User: How does a nanobody grip a surface that mixes exposed backbone and small hydrophobic patches with arginines and lysines? The target is a DUF4097 domain-containing protein from Gemmatimonadetes.

Target sequence: MRNTARRLAAAAAGLVCLGAAEARAQDFEWQGAVDRGDAVTIRGVNGSITASAASGSEVRVRATKEWDDDDPDSVRIEVVEDSRGVLICAVYPARRGRDPNRCGRGDDYRMSVNNNDVKVQFTVEVPAGVELEARTVNGEIEARGIAAEVEAQTVNGGIEVQSSGPVSAETVNGEIQARLGGEISDDLRFKTVNGGIRLVLPNGTDADVEIRTVNGAIDTEFPLTIRGRWGPRSASGEIGAGGPDIEVSTVNGSIALVRGS

Starting nanobody: EVQLVESGGGLVQTGGSLRLSCTASGSISRFLLMGWYRQVPGTQYELVAGILKDGLLLYEDSVKGRFTISRDNAKNTLYLQMNSLKPEDTGMYYCAGVSLDEVTESWGQGTQVTVSS

Co-folded model of the target and the binder:
């Protein structure tokens, strides 16, 4: 077992023993310029992604690891810079006898992961006008104060987004909460399967809205037409002058559309 | 609505191999996640092997190195190559996926895998 420090915690002289939460270290830091309209792309597997507005003009990415039994040094953080911005991946060890895992786009991405308890927690600072693309599998995604497009996708975890730009948020097992600001300039998409969705929209929002759930309630503070009584439910309508589409869908969960203050 | 149909299960001796196939009635290239699941008695399905839209492959620890998931988008088919089978691998295996275009979970009917001693 590589967690001998955990086993020896009581014998260690004064430093707090390395439990799962205390085994974390900041293993990675990257900083660089990304042009407006280009993106910082984070591809995790196990662990959360937390993004916030940068105070300056550069993207900053940090990562820390948490683990129990598996070797944290076997998981690498790789950076690919290209014409689309920067891509940063948590790269897990390849299966024995297989080609190496690698960070890349399209066919250059190869990631085959066995169950591995190393969690990589990403923290990202995003300048205005730089887009965020965040993917994990087992973890939450939080993005606050983003002033550009946000694409967030996980499988087992919730998504929380506050952005003045377009948002696409998709999960399978988790809730989605979004607070939208300013003028909506493009289509928005919020989808989960097992979880509720809560959207907070400013009073001056102009959009065309479509909401669907199979097993859940629809609560809206905007004047939408609600259909369905004991099966799939939907709500649709135009908010303000209409415009970009807001699509909100779940299967097992309630959807709330709330006015911002 | 995309329908999923599994095939390739059966009875095999310990150490043997099987190849499971899952054929979809529509395009699988837009699925957020597709995978092979084994039912955990009494509660829920456990993901044995999965593939995300961007090509990430995930495997349960107990099948490490013995199973290989793959897909052929042109044939709308997901595969699970099962090698070095053990009696512990016995169970009902389901193909399932989550569609990005319509927010739906699609499940097949299951195919039985039985590994004899």
């Amino acid at each position: 077992m590589r967690n001998t420090a955990r086993r020896l915690a009581a014998a260690a002289a004064g430093l707090v023993c390395l439990g799962a939460a205390e085994a974390r270290a900041q293993d990675f830091e990257w900083q660089g310029a990304v042009d407006r309209g280009d993106a910082v792309t984070i591809r995790g597997v196990n662990g959360s992604i937390t993004a916030s507005a940068a105070s300056g003009s550069e993207v900053r990415v940090r990562a820390t690891k948490e683990w129990d039994d598996d070797d944290p040094d076997s998981v690498r953080i790789e950076v690919v810079e290209d014409s689309r911005g920067v891509l940063i991946c948590a790269v897990y060890p390849a299966r024995r006898g297989r080609d190496p895992n690698r960070c890349g786009r399209g066919d250059d991405y190869r990631m085959s992961v066995n169950n591995n308890d190393v969690k990589v927690q990403f923290t990202v600072e995003v300048p205005a006008g730089v887009e965020l693309e965040a993917r994990t599998v087992n973890g939450e995604i939080e993005a606050r104060g983003i002033a550009a497009e946000v694409e967030a996708q996980t499988v087992n975890g919730g998504i929380e987004v506050q952005s003045s730009g377009p948002v696409s948020a998709e999960t399978v097992n988790g809730e989605i909460q979004a607070r939208l600001g300013g003028e909506i300039s493009d289509d928005l998409r919020f989808k989960t399967v097992n979880g509720g969705i809560r959207l907070v929209l400013p009073n001056g929002t102009d959009a065309d809205v479509e909401i669907r759930t199979v097993n859940g309630a629809i609560d809206t503070e905007f004047p939408l037409t609600i259909r369905g009584r004991w099966g799939p439910r939907s709500a649709s309508g135009e908010i303000g002058a209409g415009g970009p589409d807001i699509e909100v869908s779940t299967v097992n969960g309630s959807i709330a559309l709330v006015r911002g203050s | 609505e995309v329908q999923l149909v599994e095939s390739g299960g059966g009875l095999v001796q310990t150490g043997g191999s099987l190849r499971l196939s899952c054929t979809a009635s529509g395009s699988i290239s837009r699925f957020l996640l597709m995978g092979w699941y084994r039912q955990v008695p009494g509660t829920q399905y456990e993901l044995v092997a999965g593939i995300l839209k961007d090509g990430l492959l995930l495997y349960e620890d107990s099948v490490k190195g013995r199973f290989t998931i793959s897909r052929d988008n042109a044939k709308n088919t997901l595969y699970l190559q099962m090698n070095s089978l053990k009696p512990e691998d016995t169970g009902m295996y389901y193909c399932a996926g989550v569609s990005l275009d319509e927010v739906t979970e699609s499940w097949g009917q299951g195919t039985q895998v039985t590994v004899s001693s």

Model: It has to satisfy backbone hydrogen bonds and cover greasy side chains without stranding charges. All structures and binding effects here are computed, not measured. Numbering is sequential along each chain, not by antibody convention.

User: The starting nanobody is our baseline. Does it bind better with L57→I, Y59→L and V103→T?

Model: No, it is predicted to bind far worse. In the baseline, CDR2 residues L57 and Y59 pair backbone to backbone with target M111, V113 and N115, while CDR3's V103 rests against target K191, S249 and T250. The mutant has no reliable pose, and no replacement can be singled out.

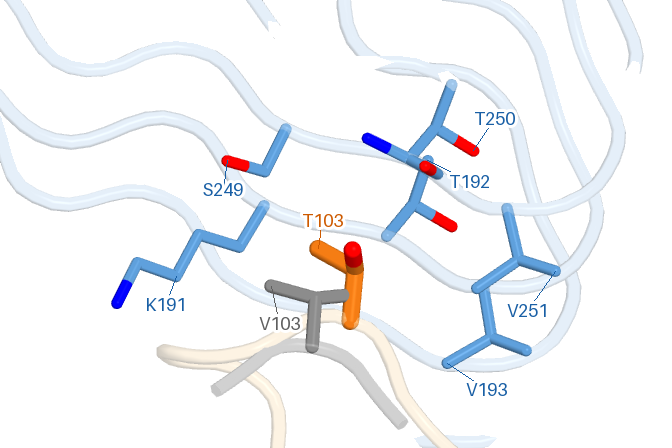
V103→T near target K191, S249 and T250, overlaid on the baseline pose, with the old side chain gray, the new orange and target residues blue. These views use one predicted model apiece and draw its polar contacts as dashes; a bond that most other predictions lack is treated as absent in the text.

User: Do D54→Y, L100→E and V103→T sacrifice binding strength?

Model: Yes, much of the predicted strength goes, along with any dependable pose. CDR2's D54 forms salt bridges with target R43 and R135, which neutral tyrosine cannot replace. That may contribute, but CDR3 changes too, including L100, whose backbone bonds to target K191.

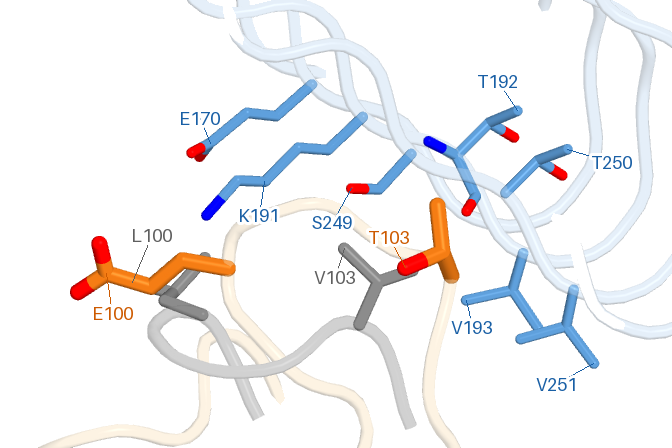
V103→T and L100→E near target E170, K191 and S249, overlaid on the baseline pose.

User: Are L32→Y, L100→I and D101→A harmful or helpful to the complex?

Model: Harmful, in the prediction. CDR1 position 32 shifts from target Q153 to V172. I100 leans on target E170 and K191 but lacks the backbone hydrogen bond, and position 101 still only grazes K191. Binder Y59, V98 and V103 each lose some packing, suggesting a poorer overall fit.

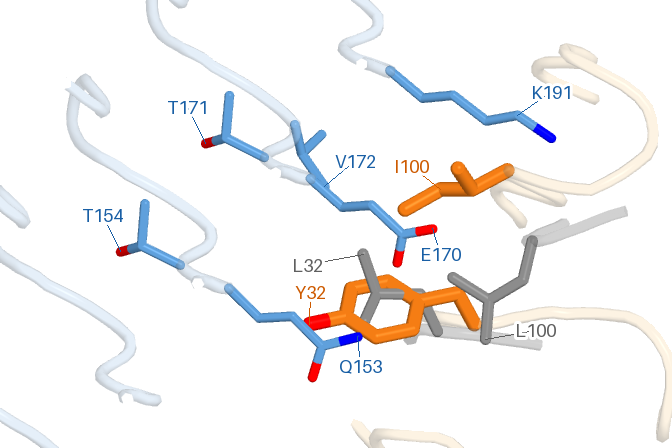
L100→I and L32→Y among target Q153, E170, V172 and K191.

User: Do L33→F and V98→R reduce affinity?

Model: Yes, predicted affinity falls sharply, and placement becomes uncertain. Binder L33 brushes target V155, and V98 sits against target V172. Added bulk or charge may suit these hydrophobic spots poorly.

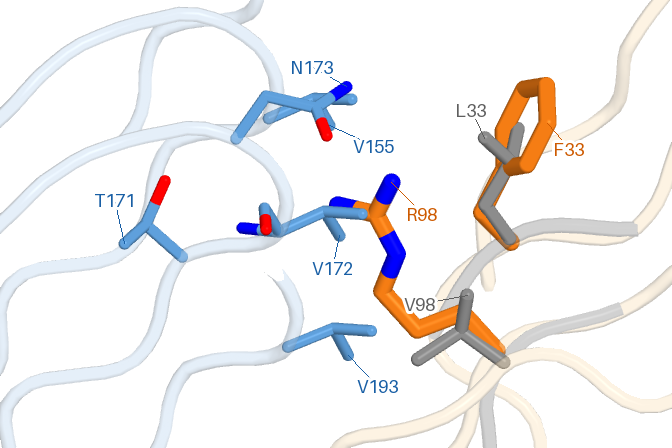
V98→R and L33→F near target V155 and V172, overlaid on the baseline pose.

User: Does binding survive D54→S and Y59→W intact?

Model: No, modelled binding weakens greatly, with no trustworthy pose. Serine gives up the charge facing target R43 and R135, while tryptophan removes the hydroxyl of a tyrosine that hydrogen-bonds to target R95. Either could matter.

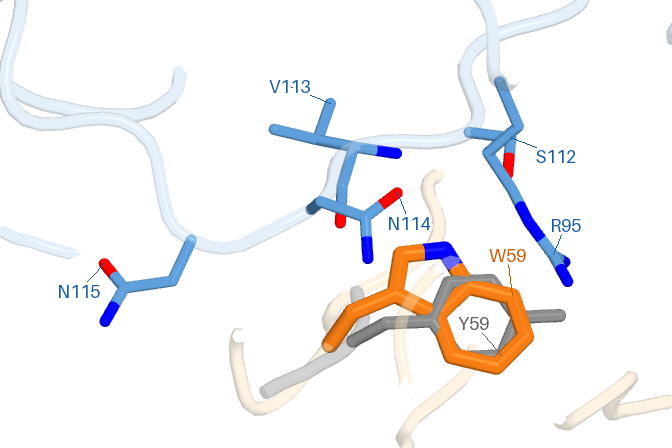
Y59→W near target R95 and N114, overlaid on the baseline pose.

User: Claim: the mutant with L56→G and L57→I binds better than the baseline. Agree or disagree?

Model: Disagree; it is predicted to bind far worse and finds no convincing pose. Binder L56 covers target V45 and M111. Glycine removes that cover and may loosen the neighbouring backbone pairing, though its effect is not isolated.

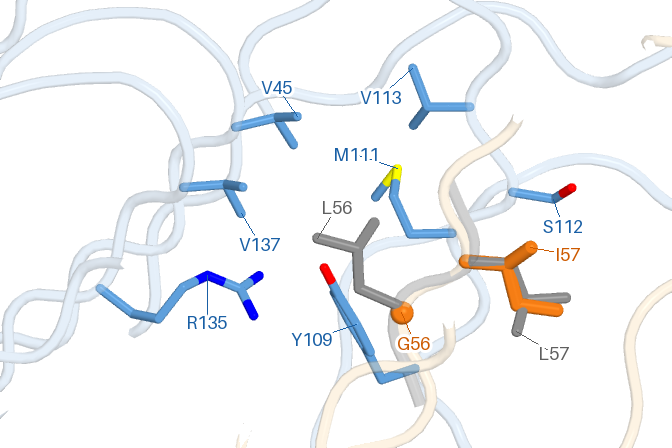
L56→G and L57→I near target V45, M111 and S112, overlaid on the baseline pose.

User: Is binding better with L56→M and V98→I?

Model: No, the prediction is far worse, without a settled pose. Both replacements stay hydrophobic, so the baseline contacts with target V45, M111 and V172 offer no clear explanation. Shape may matter at one or both sites.

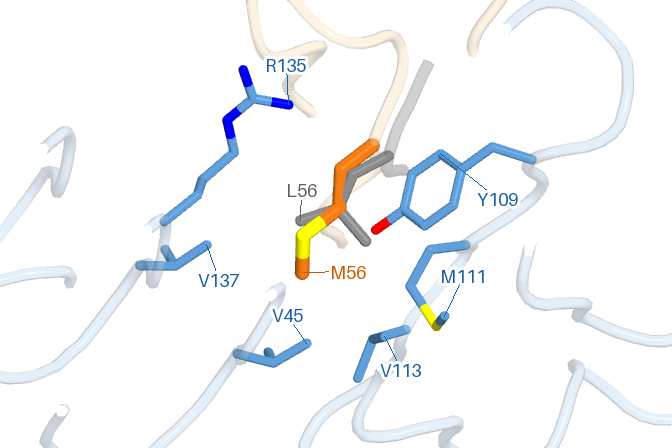
L56→M near target V45, Y109 and M111.

User: Do L32→N, L56→M and L58→M sacrifice strength?

Model: Yes, computed strength drops steeply, and the pose is unreliable. Asparagine puts a polar group where leucine meets target Q153, and flexible methionines replace leucines facing the patch around target V45, with L58 touching only lightly. L56→M recurs, but never alone.

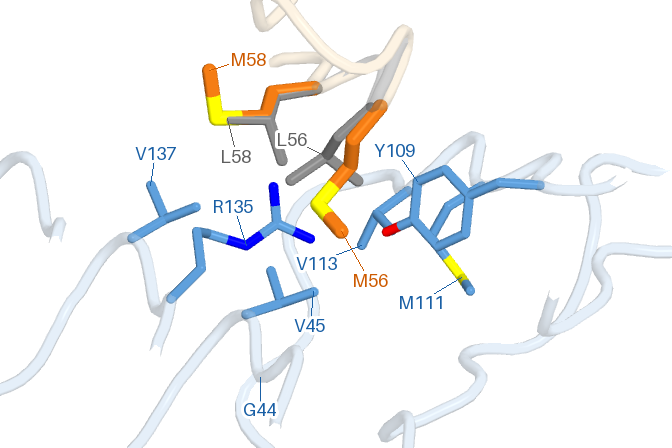
L56→M and L58→M near target V45, M111 and V137, overlaid on the baseline pose.

User: Are L32→I, V98→E and E105→G harmful or helpful?

Model: Very harmful, as modelled, with no secure placement. Isoleucine reshapes the contact with target Q153, glutamate brings charge to target V172, and glycine removes the side chain lying against target V193. Poorer coverage of those valines is a plausible cause.

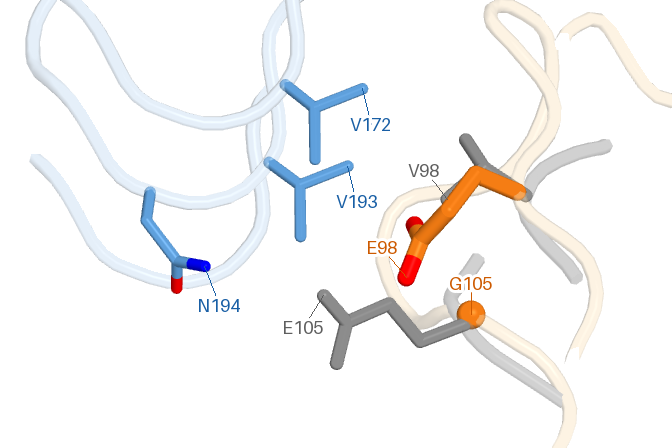
E105→G and V98→E near target V172 and V193, overlaid on the baseline pose.

User: Do L57→I and E105→Q reduce affinity?

Model: Yes, expected affinity is much lower. Yet I57 keeps its backbone bonds to target M111 and V113 and its packing on S112, and Q105 still meets target V193. Binder L58 gains target V113 while Y59 loses N114. These small shifts do not explain the drop.

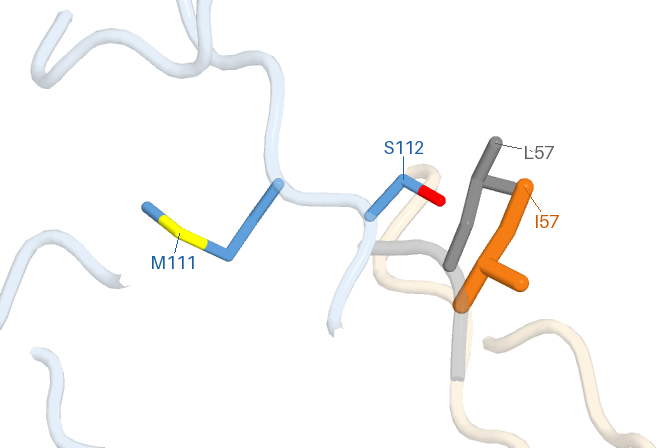
L57→I beside target M111 and S112.

User: Does binding survive L57→I and D101→E intact?

Model: Yes, and it is predicted to improve, so this mutant becomes the baseline. I57 retains the same contacts, E101 only skims target K191, and the shifts at binder L58 and Y59 recur. Isoleucine generally favours strand geometry, but the contacts do not explain the gain. With L57→I shared, the contrast with the previous mutant points to E105→Q, D101→E or both.

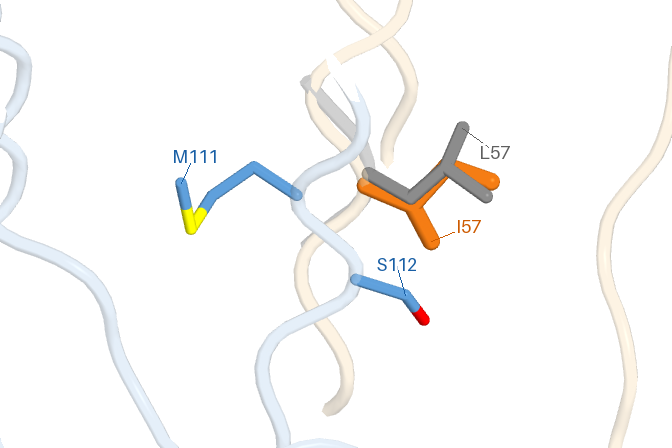
L57→I with target M111 and S112.

User: Claim: adding Y59→W and V103→I beats this baseline. Agree or disagree?

Model: Disagree; predicted binding is worse. W59 gains packing on target N114 and a hydrogen bond to S112, but loses the backbone bond to N115. I103 additionally reaches target V251, and binder L100 settles on K191, while L58 leaves V113. The new contacts may not repay the disturbed CDR2 pairing.

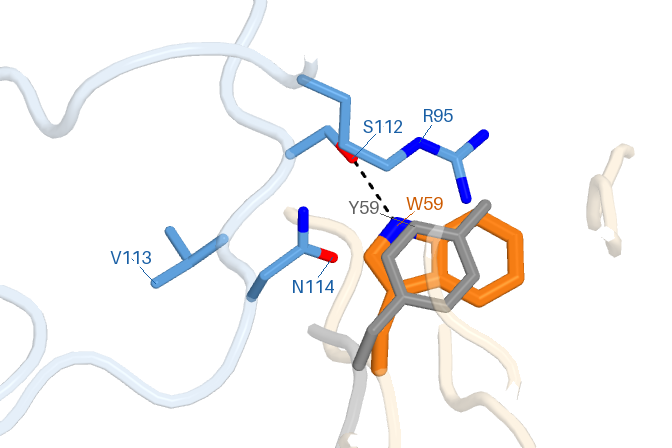
Y59→W among target R95, S112, V113 and N114.

User: Does the nanobody bind better with L32→F, L100→M and T104→S?

Model: Yes, it is predicted to bind better, and these replacements join the baseline. F32 keeps target Q153 and extends to V172. M100 retains the E170 contact and the backbone bond to K191, and adds packing on that lysine. S104 brushes target V251, where threonine had no steady contact. Binder L52 and L58 gain target R135 and V137, respectively. Broader nonpolar packing probably helps, though the credit cannot be divided.

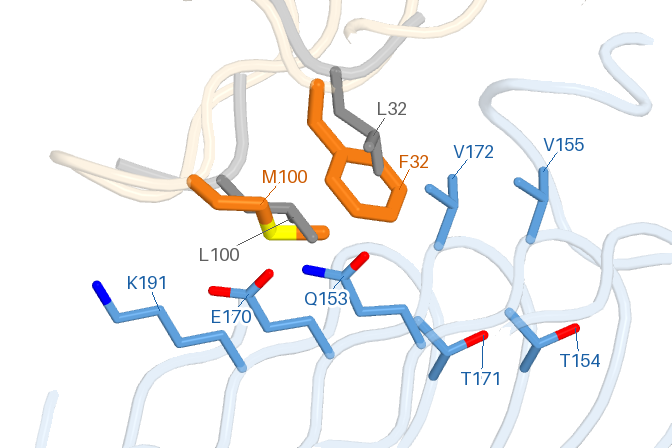
L100→M and L32→F among target Q153, E170, V172 and K191.

User: Do F32→M, L33→D and G55→Y sacrifice strength?

Model: Yes, a great deal in the prediction, and no clear pose emerges. Methionine removes the ring spanning target Q153 and V172, aspartate puts charge near target L8 and V155, and tyrosine may crowd target M111, which glycine just touches.

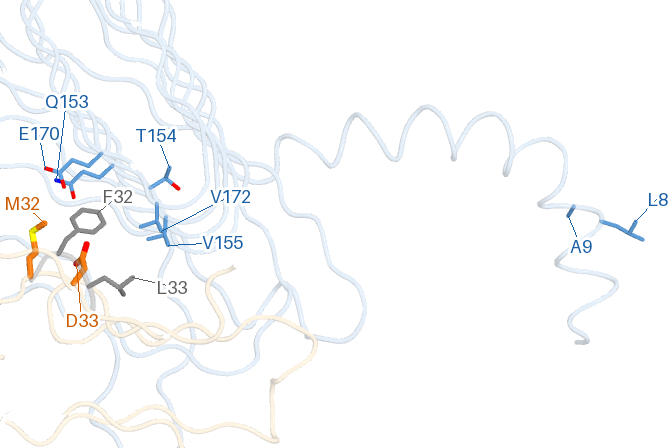
F32→M and L33→D near target L8, Q153, V155 and V172.

User: Which design is best overall, and what does this target want?

Model: The best carries L32→F, L57→I, L100→M, D101→E and T104→S, and is predicted to bind far better than the start, with a confidently modelled interface.

Final nanobody: EVQLVESGGGLVQTGGSLRLSCTASGSISRFFLMGWYRQVPGTQYELVAGILKDGLILYEDSVKGRFTISRDNAKNTLYLQMNSLKPEDTGMYYCAGVSMEEVSESWGQGTQVTVSS

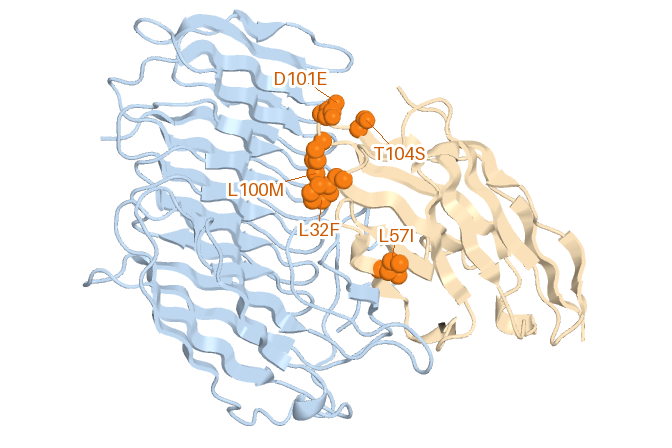
The whole final complex, target pale blue and binder pale orange, with side chains that differ from the start as orange spheres.

The predictions favor CDR2 backbone pairing from I57 and Y59 to target M111, V113 and N115, flanked by leucines at 56 and 58 over target V137, with acidic D54 facing target R135. They favor hydrophobic F32 and V98 on target V172, M100 and V103 around target K191, and E105 against target V193. Framework aromatics Y37, Y45 and W107 add contacts around target R6 and L8.

They disfavor mutants that remove the charge at 54 or 105, replace L56 or Y59, or put charge at 33 or 98. Since replacements always come in groups, these are cautions about combinations, not proven single-residue rules.